# Recognition of a Frankiaceae monooxygenase by a nanobody

The target is an antibiotic biosynthesis monooxygenase from Frankiaceae, or possibly one domain of it. The site comprises a helical surface, a proline-containing loop and a strand whose backbone is open to hydrogen bonding.

Target sequence: MSVTVIVKFVVDPTMFGEAHRERAAEFAAVSSDGKAQGCLHHRFVAGEDHVLAVDEWESVEAFQNFFANQTEIPGLMQAAGVSAPPEVSVYQSLNSADSF

Starting nanobody sequence: QVQLQESGGGLVQAGGSLRLSCAASGRTSGILDIGWFRQAPGTEREFVAAILWNTGYPYYADSVKGRFTISIDKAKNTVYLQMNSLKPEDTAVYYCAAQAFGGLGNLDKYWGQGTQVTVSS

Computed backbone of the complex, before any changes:
Amino acid sequence: MSVTVIVKFVVDPTMFGEAHRERAAEFAAVSSDGKAQGCLHHRFVAGEDHVLAVDEWESVEAFQNFFANQTEIPGLMQAAGVSAPPEVSVYQSLNSADSF
Amino acid sequence: QVQLQESGGGLVQAGGSLRLSCAASGRTSGILDIGWFRQAPGTEREFVAAILWNTGYPYYADSVKGRFTISIDKAKNTVYLQMNSLKPEDTAVYYCAAQAFGGLGNLDKYWGQGTQVTVSS
Repeated sequence: MSVTVIVKFVVDPTMFGEAHRERAAEFAAVSSDGKAQGCLHHRFVAGEDHVLAVDEWESVEAFQNFFANQTEIPGLMQAAGVSAPPEVSVYQSLNSADSF
Repeated sequence: QVQLQESGGGLVQAGGSLRLSCAASGRTSGILDIGWFRQAPGTEREFVAAILWNTGYPYYADSVKGRFTISIDKAKNTVYLQMNSLKPEDTAVYYCAAQAFGGLGNLDKYWGQGTQVTVSS
């Protein structure tokens, strides 16, 4: 069963957006690596004082293995203005007829 | 079910050094990161430093960059905070903190009981 994973980075969203554009190739390389390891969907969204990575993963285990061993995400996040480790939340899909 | 025990706090003069230790026990296999927060009287608890358990990648608050170094000895399940060039404003209770994956895969947060660091001028 796939899962939704929300990774919250406390950061100035404007600073993050600038780094996200300026380092697009590095972000793309990380997302490609995640896709190869079971990430089904990935995007960043901005809040007022944070950015979320909103992902879908094949399993919790695939996400945990990728994220705990990723060597490039911390450096990219620090360059984007993130100074502390992120928060992670995992959600299971609700069974509903209105999903698409 | 991660237990954290701090040690190494104490009294030191400004400009001096201290090394804090945090021993982790229990279900340590799920730890993502471990590090330190601090709280001075009348303030909110603030992030100091953390290290990724598996890769050794460190994070530092701006206020301590260049003065503090975090390191890990995974064979001993112990994280160290080397605090150099200490200032009176570093005076606080230092809490070891860890994030570890829980049963649904969320990160749960675990805290030690704290160790006092006092920097006198």

Residues are numbered sequentially along each chain, not by an antibody scheme. All structures and outcomes here are computed predictions, untested by experiment.

In the starting complex, nanobody residues Asp33, Phe47, Ala50 and Tyr59 surround Pro85 in the target loop. Leu32 of CDR1 and Phe101 of CDR3 lie against the target helix bearing Phe63 and Phe67, while Leu107 of CDR3 pairs its backbone with target strand residue Val88. Each mutant is made from, and compared with, the best design so far, called the template.

## Thr55His/Tyr59Ala

The Thr55His/Tyr59Ala mutant is expected to bind more weakly than the template. In CDR2, His55 trades threonine's contact with target Asn69 for packing against Ala68 and a hydrogen bond to the Gln70 backbone. Tyr59 covers target Pro74, Gln78 and Ser83 through Pro85, whereas alanine only grazes Ser83. That lost surface is a plausible cause, although the two replacements cannot be separated.

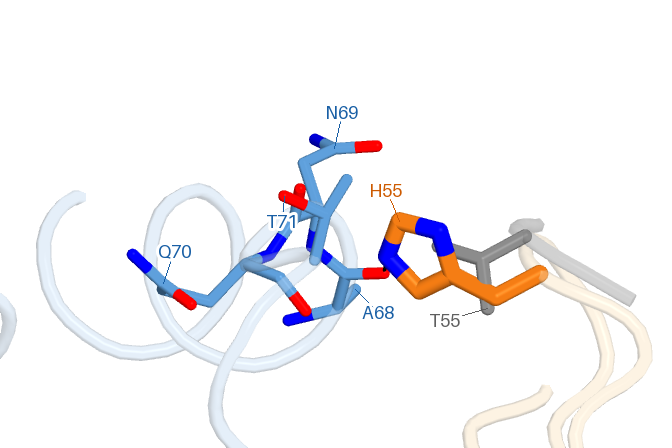
Thr55His near target Ala68, Asn69 and Gln70, with the old side chain gray, the new one orange and target residues blue. Each close-up shows one of several predicted models, with close polar atoms joined by dashes; the text counts only contacts that most of the models share.

## Ala50Leu

With Ala50Leu, predicted binding suffers. Either CDR2 side chain touches target Pro85, but with leucine present, the nanobody's Asp33, Phe47 and Leu52 lose contact with target Pro85, Ala84 and Pro74, respectively. Leucine's shape may hold these neighbors away from the surface.

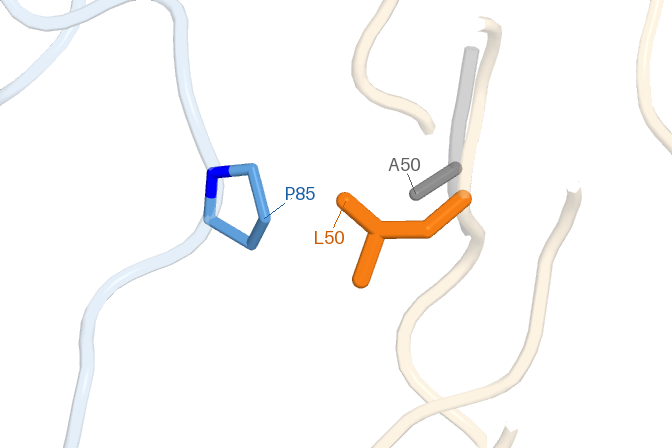
Ala50Leu beside target Pro85.

## Tyr59Ile

The computed verdict on Tyr59Ile is essentially unchanged binding. Isoleucine gives up the ring's broad coverage and only brushes target Gln78. Framework Phe47 gains target Ser83, while Ala50 parts from target Pro85. The ring thus appears dispensable when a sizable hydrophobic residue takes its place. The template keeps tyrosine.

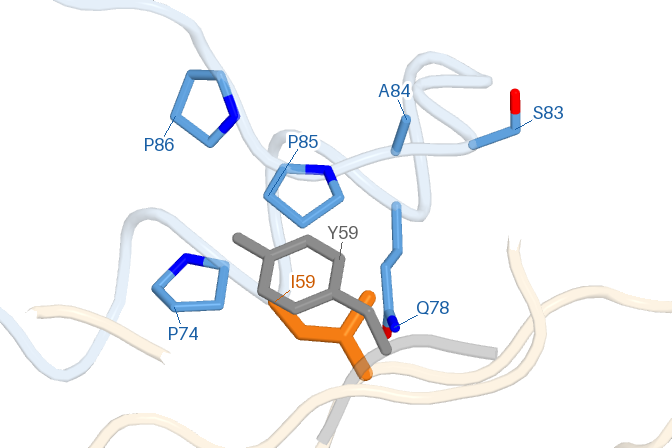
Tyr59Ile with target Pro74, Gln78 and Ser83 through Pro86.

## Leu104Trp

Under Leu104Trp, modelled affinity hardly moves. Leucine at this CDR3 position skims target Val60 and Val90, while the larger indole rests against target Gln92. The new contact brings no evident advantage, and leucine stays.

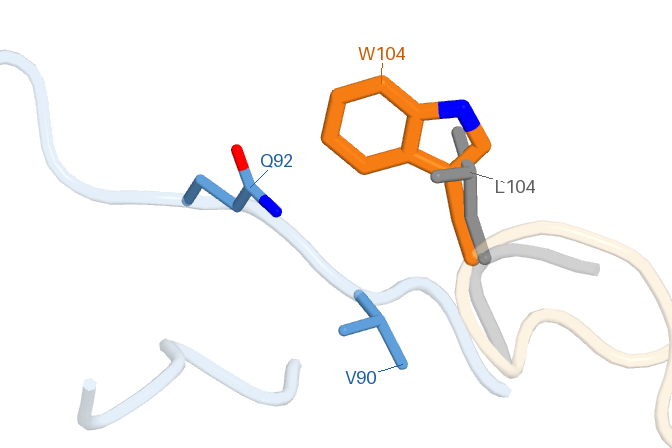
Leu104Trp near target Val90 and Gln92.

## Asn54Met

Between the template and the Asn54Met mutant, the prediction favors neither. In CDR2, asparagine's hydrogen bond to target Asn69 gives way to methionine packing against target Ala68. The nonpolar contact may repay the loss of the polar one. Asn54 is retained.

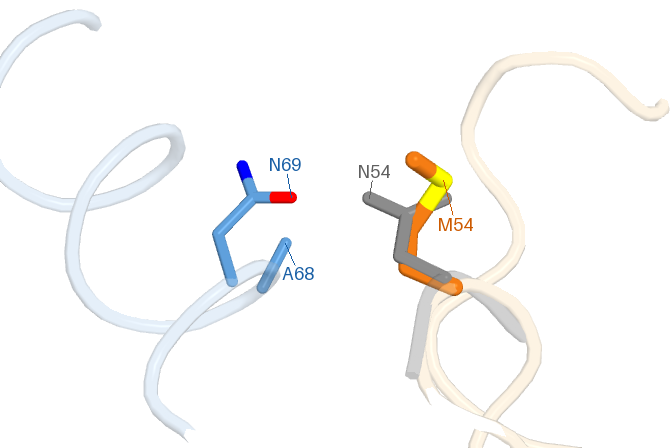
Asn54Met beside target Ala68 and Asn69.

## Tyr59Glu

If the nanobody acquires Tyr59Glu, the complex is predicted to be less stable. Glutamate finds no lasting partner, the binding pose shifts, and the nanobody's Asp33, Phe47 and Ala50 lose contacts at target Ala84 and Pro85. Since isoleucine is tolerated here, the likely problem is a charge facing a largely nonpolar patch.

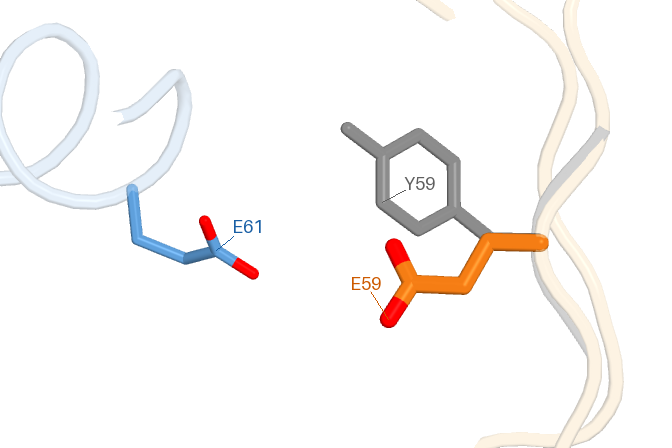
Tyr59Glu with target Glu61, the old binder laid onto the new pose.

## Leu52Tyr/Phe101Trp

The Leu52Tyr/Phe101Trp mutant is expected to bind more strongly than the template. Tyr52 in CDR2 keeps leucine's contact with target Pro74. Trp101 preserves the packing against target Phe63 and Gln64 and extends to Val88, and the nanobody's Phe47 picks up target Ser83. An indole spanning helix and strand could explain the gain, but neither replacement is examined alone. Both enter the template.

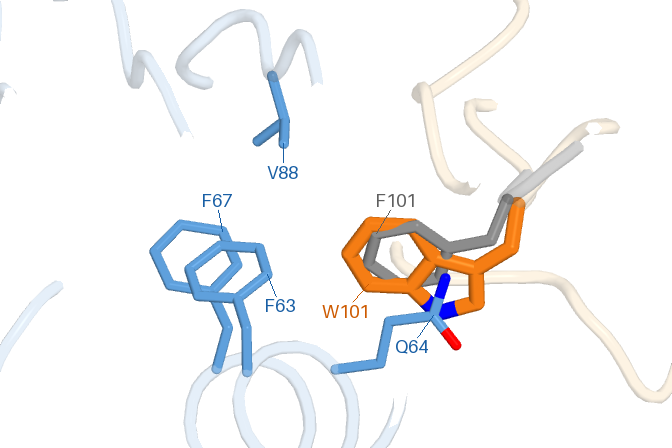
Phe101Trp among target Phe63, Gln64, Phe67 and Val88.

## Leu32Val/Tyr57Asp

With Leu32Val/Tyr57Asp, computed binding weakens. The shorter Val32 holds target Phe67 but loses Ala68. In CDR2, Tyr57 has no persistent contact in this template, and aspartate scarcely reaches target Thr71. The nanobody also loses the Asn54 hydrogen bond to target Asn69 and the Trp101 contact with target Val88. A new salt bridge from its Lys109 to target Glu87 apparently cannot compensate.

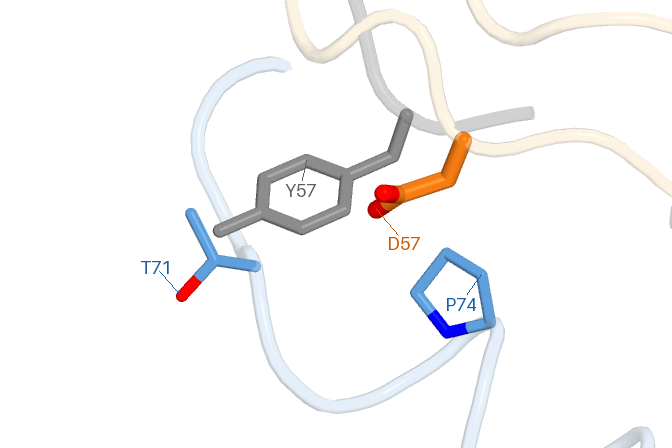
Tyr57Asp near target Thr71 and Pro74.

## Asp33Arg/Tyr59Gln

The predicted verdict on Asp33Arg/Tyr59Gln is greatly reduced binding. Arg33 in CDR1 still meets target Pro85, but Gln59 keeps only a glancing contact with target Pro74. The nanobody's Phe47 leaves target Ala84 and Pro85, and its Asn106 leaves target Ser89. A bulky cation and a polar amide probably make a poor enclosure for a proline ring, though their separate shares are unknown.

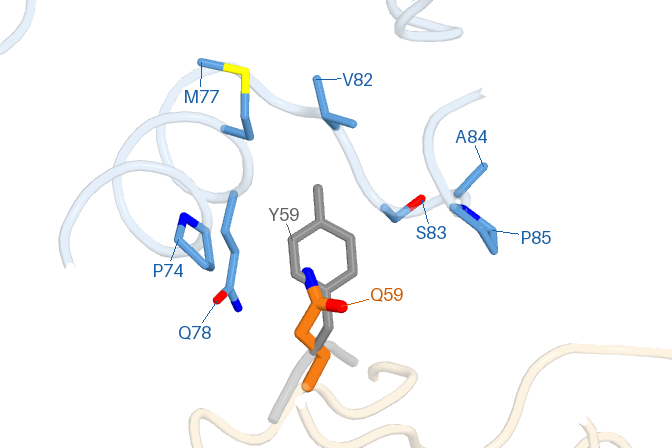
Tyr59Gln with target Pro74, Gln78 and Val82 through Pro85.

## Tyr59Val/Leu107Ile

Under Tyr59Val/Leu107Ile, predicted affinity holds about level. Val59 preserves part of tyrosine's footprint, at target Gln78 and Pro85, again suggesting that a branched hydrophobic residue can serve. Ile107 contacts target Val88 and Val90 but lacks leucine's backbone pairing. Among other shifts, the nanobody's Gln99 gains a hydrogen bond to the target strand while its Asn106 loses one. These changes may cancel, and the template stands.

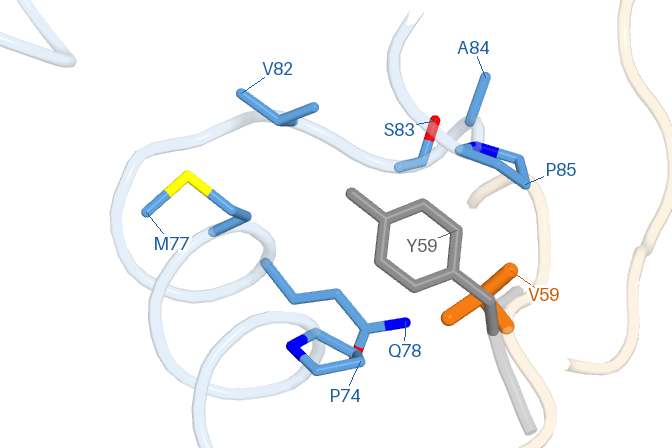
Tyr59Val with target Pro74, Gln78 and Val82 through Pro85.

## Pro58Ala/Leu107Asn

Of the template and the Pro58Ala/Leu107Asn mutant, the better predicted binder is the template. The Ala58 backbone hydrogen-bonds to target Gln78, which proline only brushes. Asn107 keeps leucine's contacts with target Val88 and adds a hydrogen bond there. Nanobody Gly105 gains a bond to target Gln64, while Asn106 loses its bond to target Val90. The contacts do not readily explain the decline; the cost of removing water from an amide may contribute.

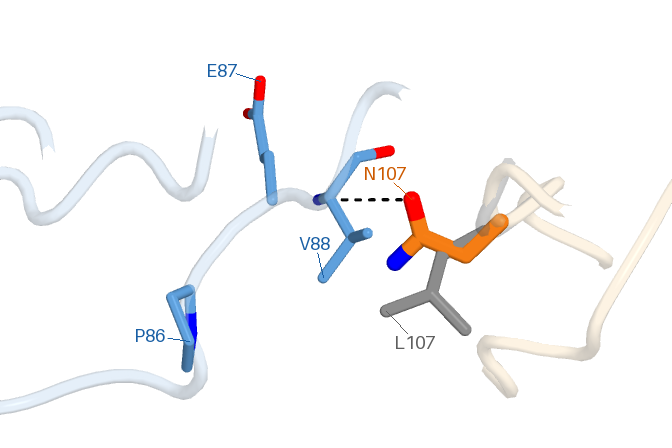
Leu107Asn beside target Pro86, Glu87 and Val88.

## Ala50Ile

Given Ala50Ile, the modelled complex is about as stable as before. Isoleucine maintains the contact with target Pro85 and framework Phe37 joins it, but the nanobody's Tyr59 and Phe47 lose contacts along the same target loop. Like leucine in the earlier template, the larger residue offers no gain, so alanine stays.

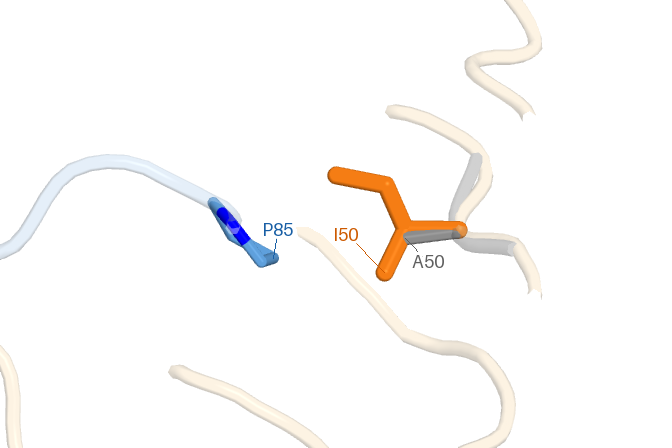
Ala50Ile beside target Pro85.

## Tyr57Asp/Leu107Phe

The Tyr57Asp/Leu107Phe mutant is expected to bind far more weakly than the template. Asp57 gains contact with target Pro74. Phe107 spreads across target Phe63, Gln64, Val88 and Val90 but forfeits the backbone pairing, and the nanobody's Trp101 loses target Phe63 and Val88. The two aromatic side chains may compete for one surface. Asp57, present in an earlier weakened mutant, may also be responsible.

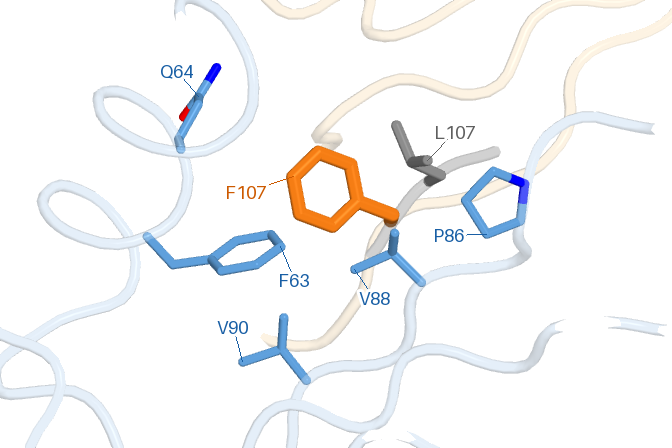
Leu107Phe among target Phe63, Gln64, Val88 and Val90.

## Gly105Asp

With Gly105Asp, predicted binding is largely unaffected. This CDR3 glycine lightly touches target Val60, Gln64 and Val90, and aspartate skims only the last. Nanobody Trp101 moves from target Val88 to Val90, Asn106 leaves target Ser89, and Leu107 loses its backbone pairing. The loop seems able to absorb some rearrangement. Glycine is kept.

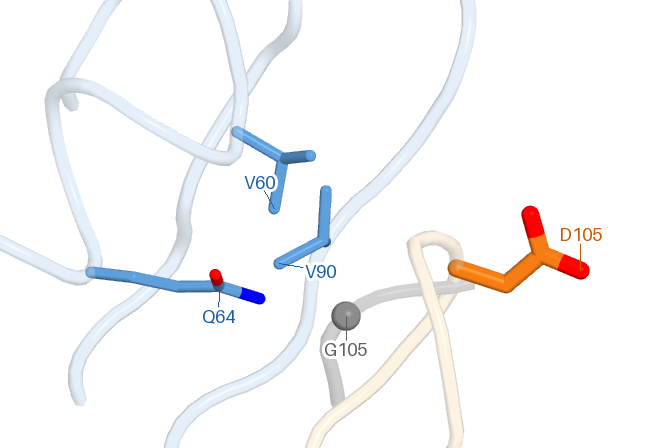
Gly105Asp near target Val60, Gln64 and Val90.

## Gly103Arg

The computed verdict on Gly103Arg is improved binding. Neither residue at this CDR3 position makes a consistent contact with the target. Elsewhere, nanobody Phe37 gains target Pro85, and Tyr59 loses target Pro74 and Ala84. These contacts leave the improvement unexplained, although longer-range attraction to acidic target residues is possible. Arg103 joins the template.

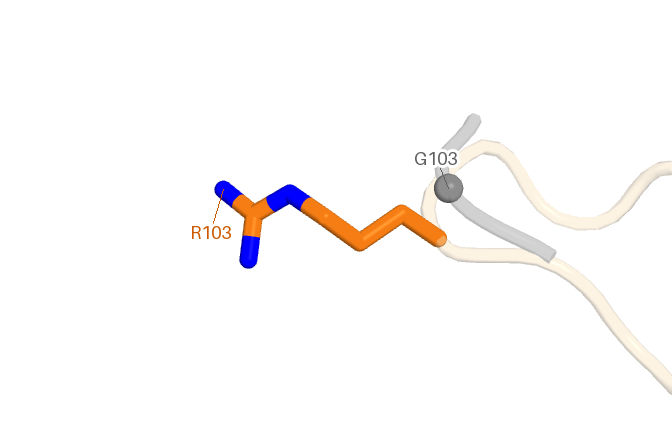
Gly103Arg, with no target residue close enough to be drawn.

## Asn54Ser

Under Asn54Ser, modelled affinity falls. Serine hydrogen-bonds to target Asn69 just as asparagine does, so the contacts offer no explanation. Since methionine is tolerated in the starting design without that bond, side-chain reach may matter more than the bond itself.

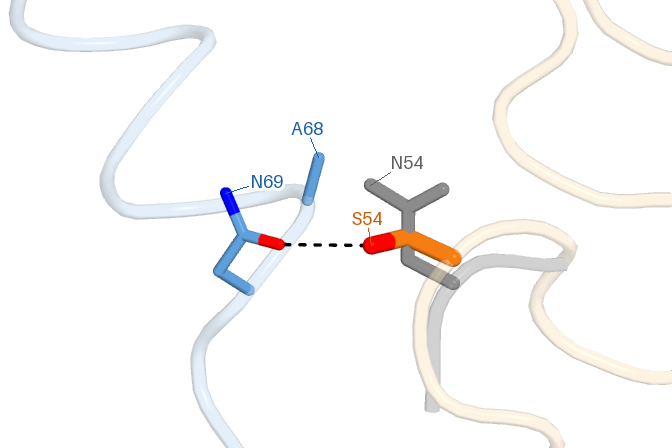
Asn54Ser beside target Ala68 and Asn69.

## Asn106Pro/Leu107Ala

Of the template and the Asn106Pro/Leu107Ala mutant, the better predicted binder is the mutant. Pro106, like asparagine in this template, only grazes the target strand. Ala107 gives up side-chain packing against target Val88 but keeps the backbone hydrogen bond. Nanobody Asp33 and Ala50 regain target Pro85 and Tyr57 regains target Gln78, while framework Phe37 and Phe47 shed contacts. A smaller residue at 107 may let the rest of the interface settle. Both replacements are carried forward.

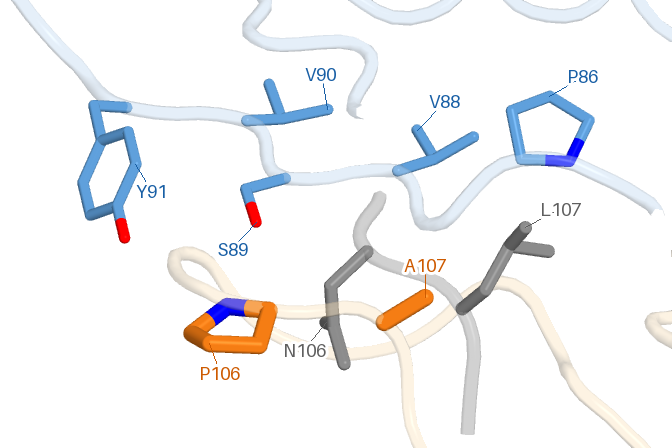
Asn106Pro/Leu107Ala alongside target Pro86 and Val88 through Tyr91.

## Gly102Pro

If the nanobody acquires Gly102Pro, the complex is predicted to be more stable. Glycine has no lasting contact, whereas the proline ring lies against target Val88, Ser89 and Val90. Nanobody Leu32 gains target Val88, Tyr52 reaches target Pro85, and Asn54 bonds to the target Ala68 backbone, although Leu104 loses target Val90. Proline supplies nonpolar surface and may also stiffen CDR3 in a suitable shape. It becomes part of the template.

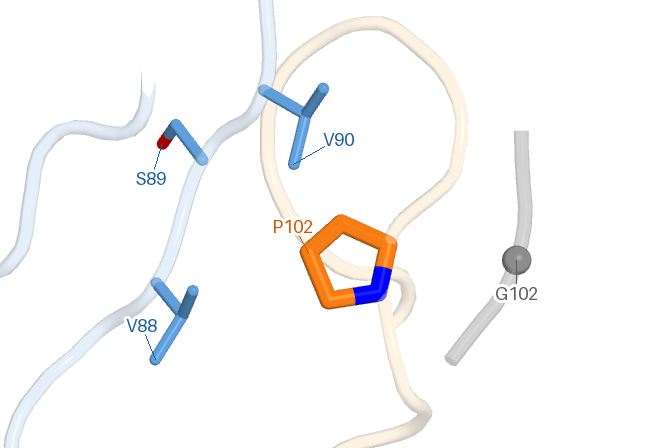
Gly102Pro beside target Val88, Ser89 and Val90.

## Pro106Asn

The Pro106Asn mutant is expected to bind on a par with the template. The restored asparagine hydrogen-bonds to target Tyr91, where proline makes only light contact along the strand. This reversion suggests that Leu107Ala supplies the earlier paired gain, with the reservation that Pro102 is now present. The template keeps Pro106.

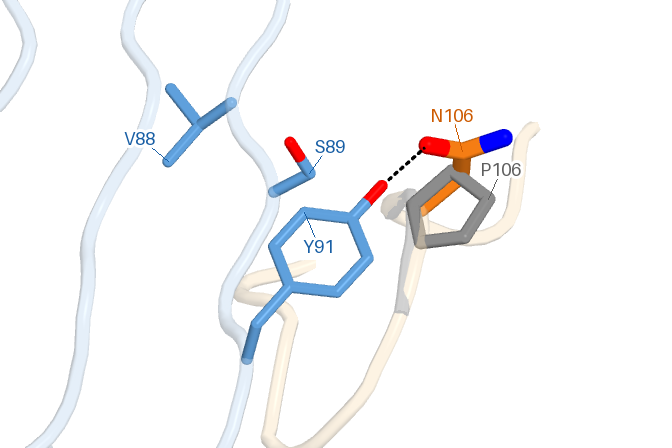
Pro106Asn near target Val88, Ser89 and Tyr91.

## The resulting interface

The best design overall carries Leu52Tyr/Phe101Trp/Gly102Pro/Gly103Arg/Asn106Pro/Leu107Ala and is predicted to bind far better than the starting nanobody.

Final sequence: QVQLQESGGGLVQAGGSLRLSCAASGRTSGILDIGWFRQAPGTEREFVAAIYWNTGYPYYADSVKGRFTISIDKAKNTVYLQMNSLKPEDTAVYYCAAQAWPRLGPADKYWGQGTQVTVSS

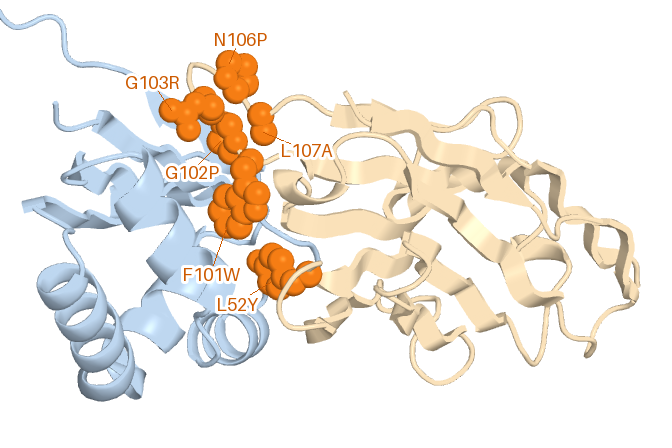
The whole final complex, with the target pale blue, the nanobody pale orange and side chains that differ from the start as orange spheres.

## What the target asks of a binder

The predictions favor a CDR3 that follows the target strand while covering the adjacent helix. In the final complex, Gln99, Gly105 and Ala107 hydrogen-bond to the target backbone at Pro86, Val88 and Val90. The favored side chains are a proline at 102 against the strand, a small residue at 107, and a large aromatic at 101 against target Phe63 and Phe67. Arginine is preferred at 103, where it ultimately forms a salt bridge with target Glu61. Nanobody positions 104 to 106 tolerate the single replacements examined.

Around target Pro74 and Pro85, the predictions favor a mostly nonpolar enclosure: Phe47, a small residue at 50, tyrosine at 52 (introduced only alongside Trp101), and an aromatic or branched hydrophobic residue at 59, with Asp33 retained. They disfavor glutamate at 59, leucine at 50 and serine at 54. On the less certain evidence of paired replacements, they also argue against arginine at 33, aspartate at 57, alanine or glutamine at 59, and asparagine or phenylalanine at 107.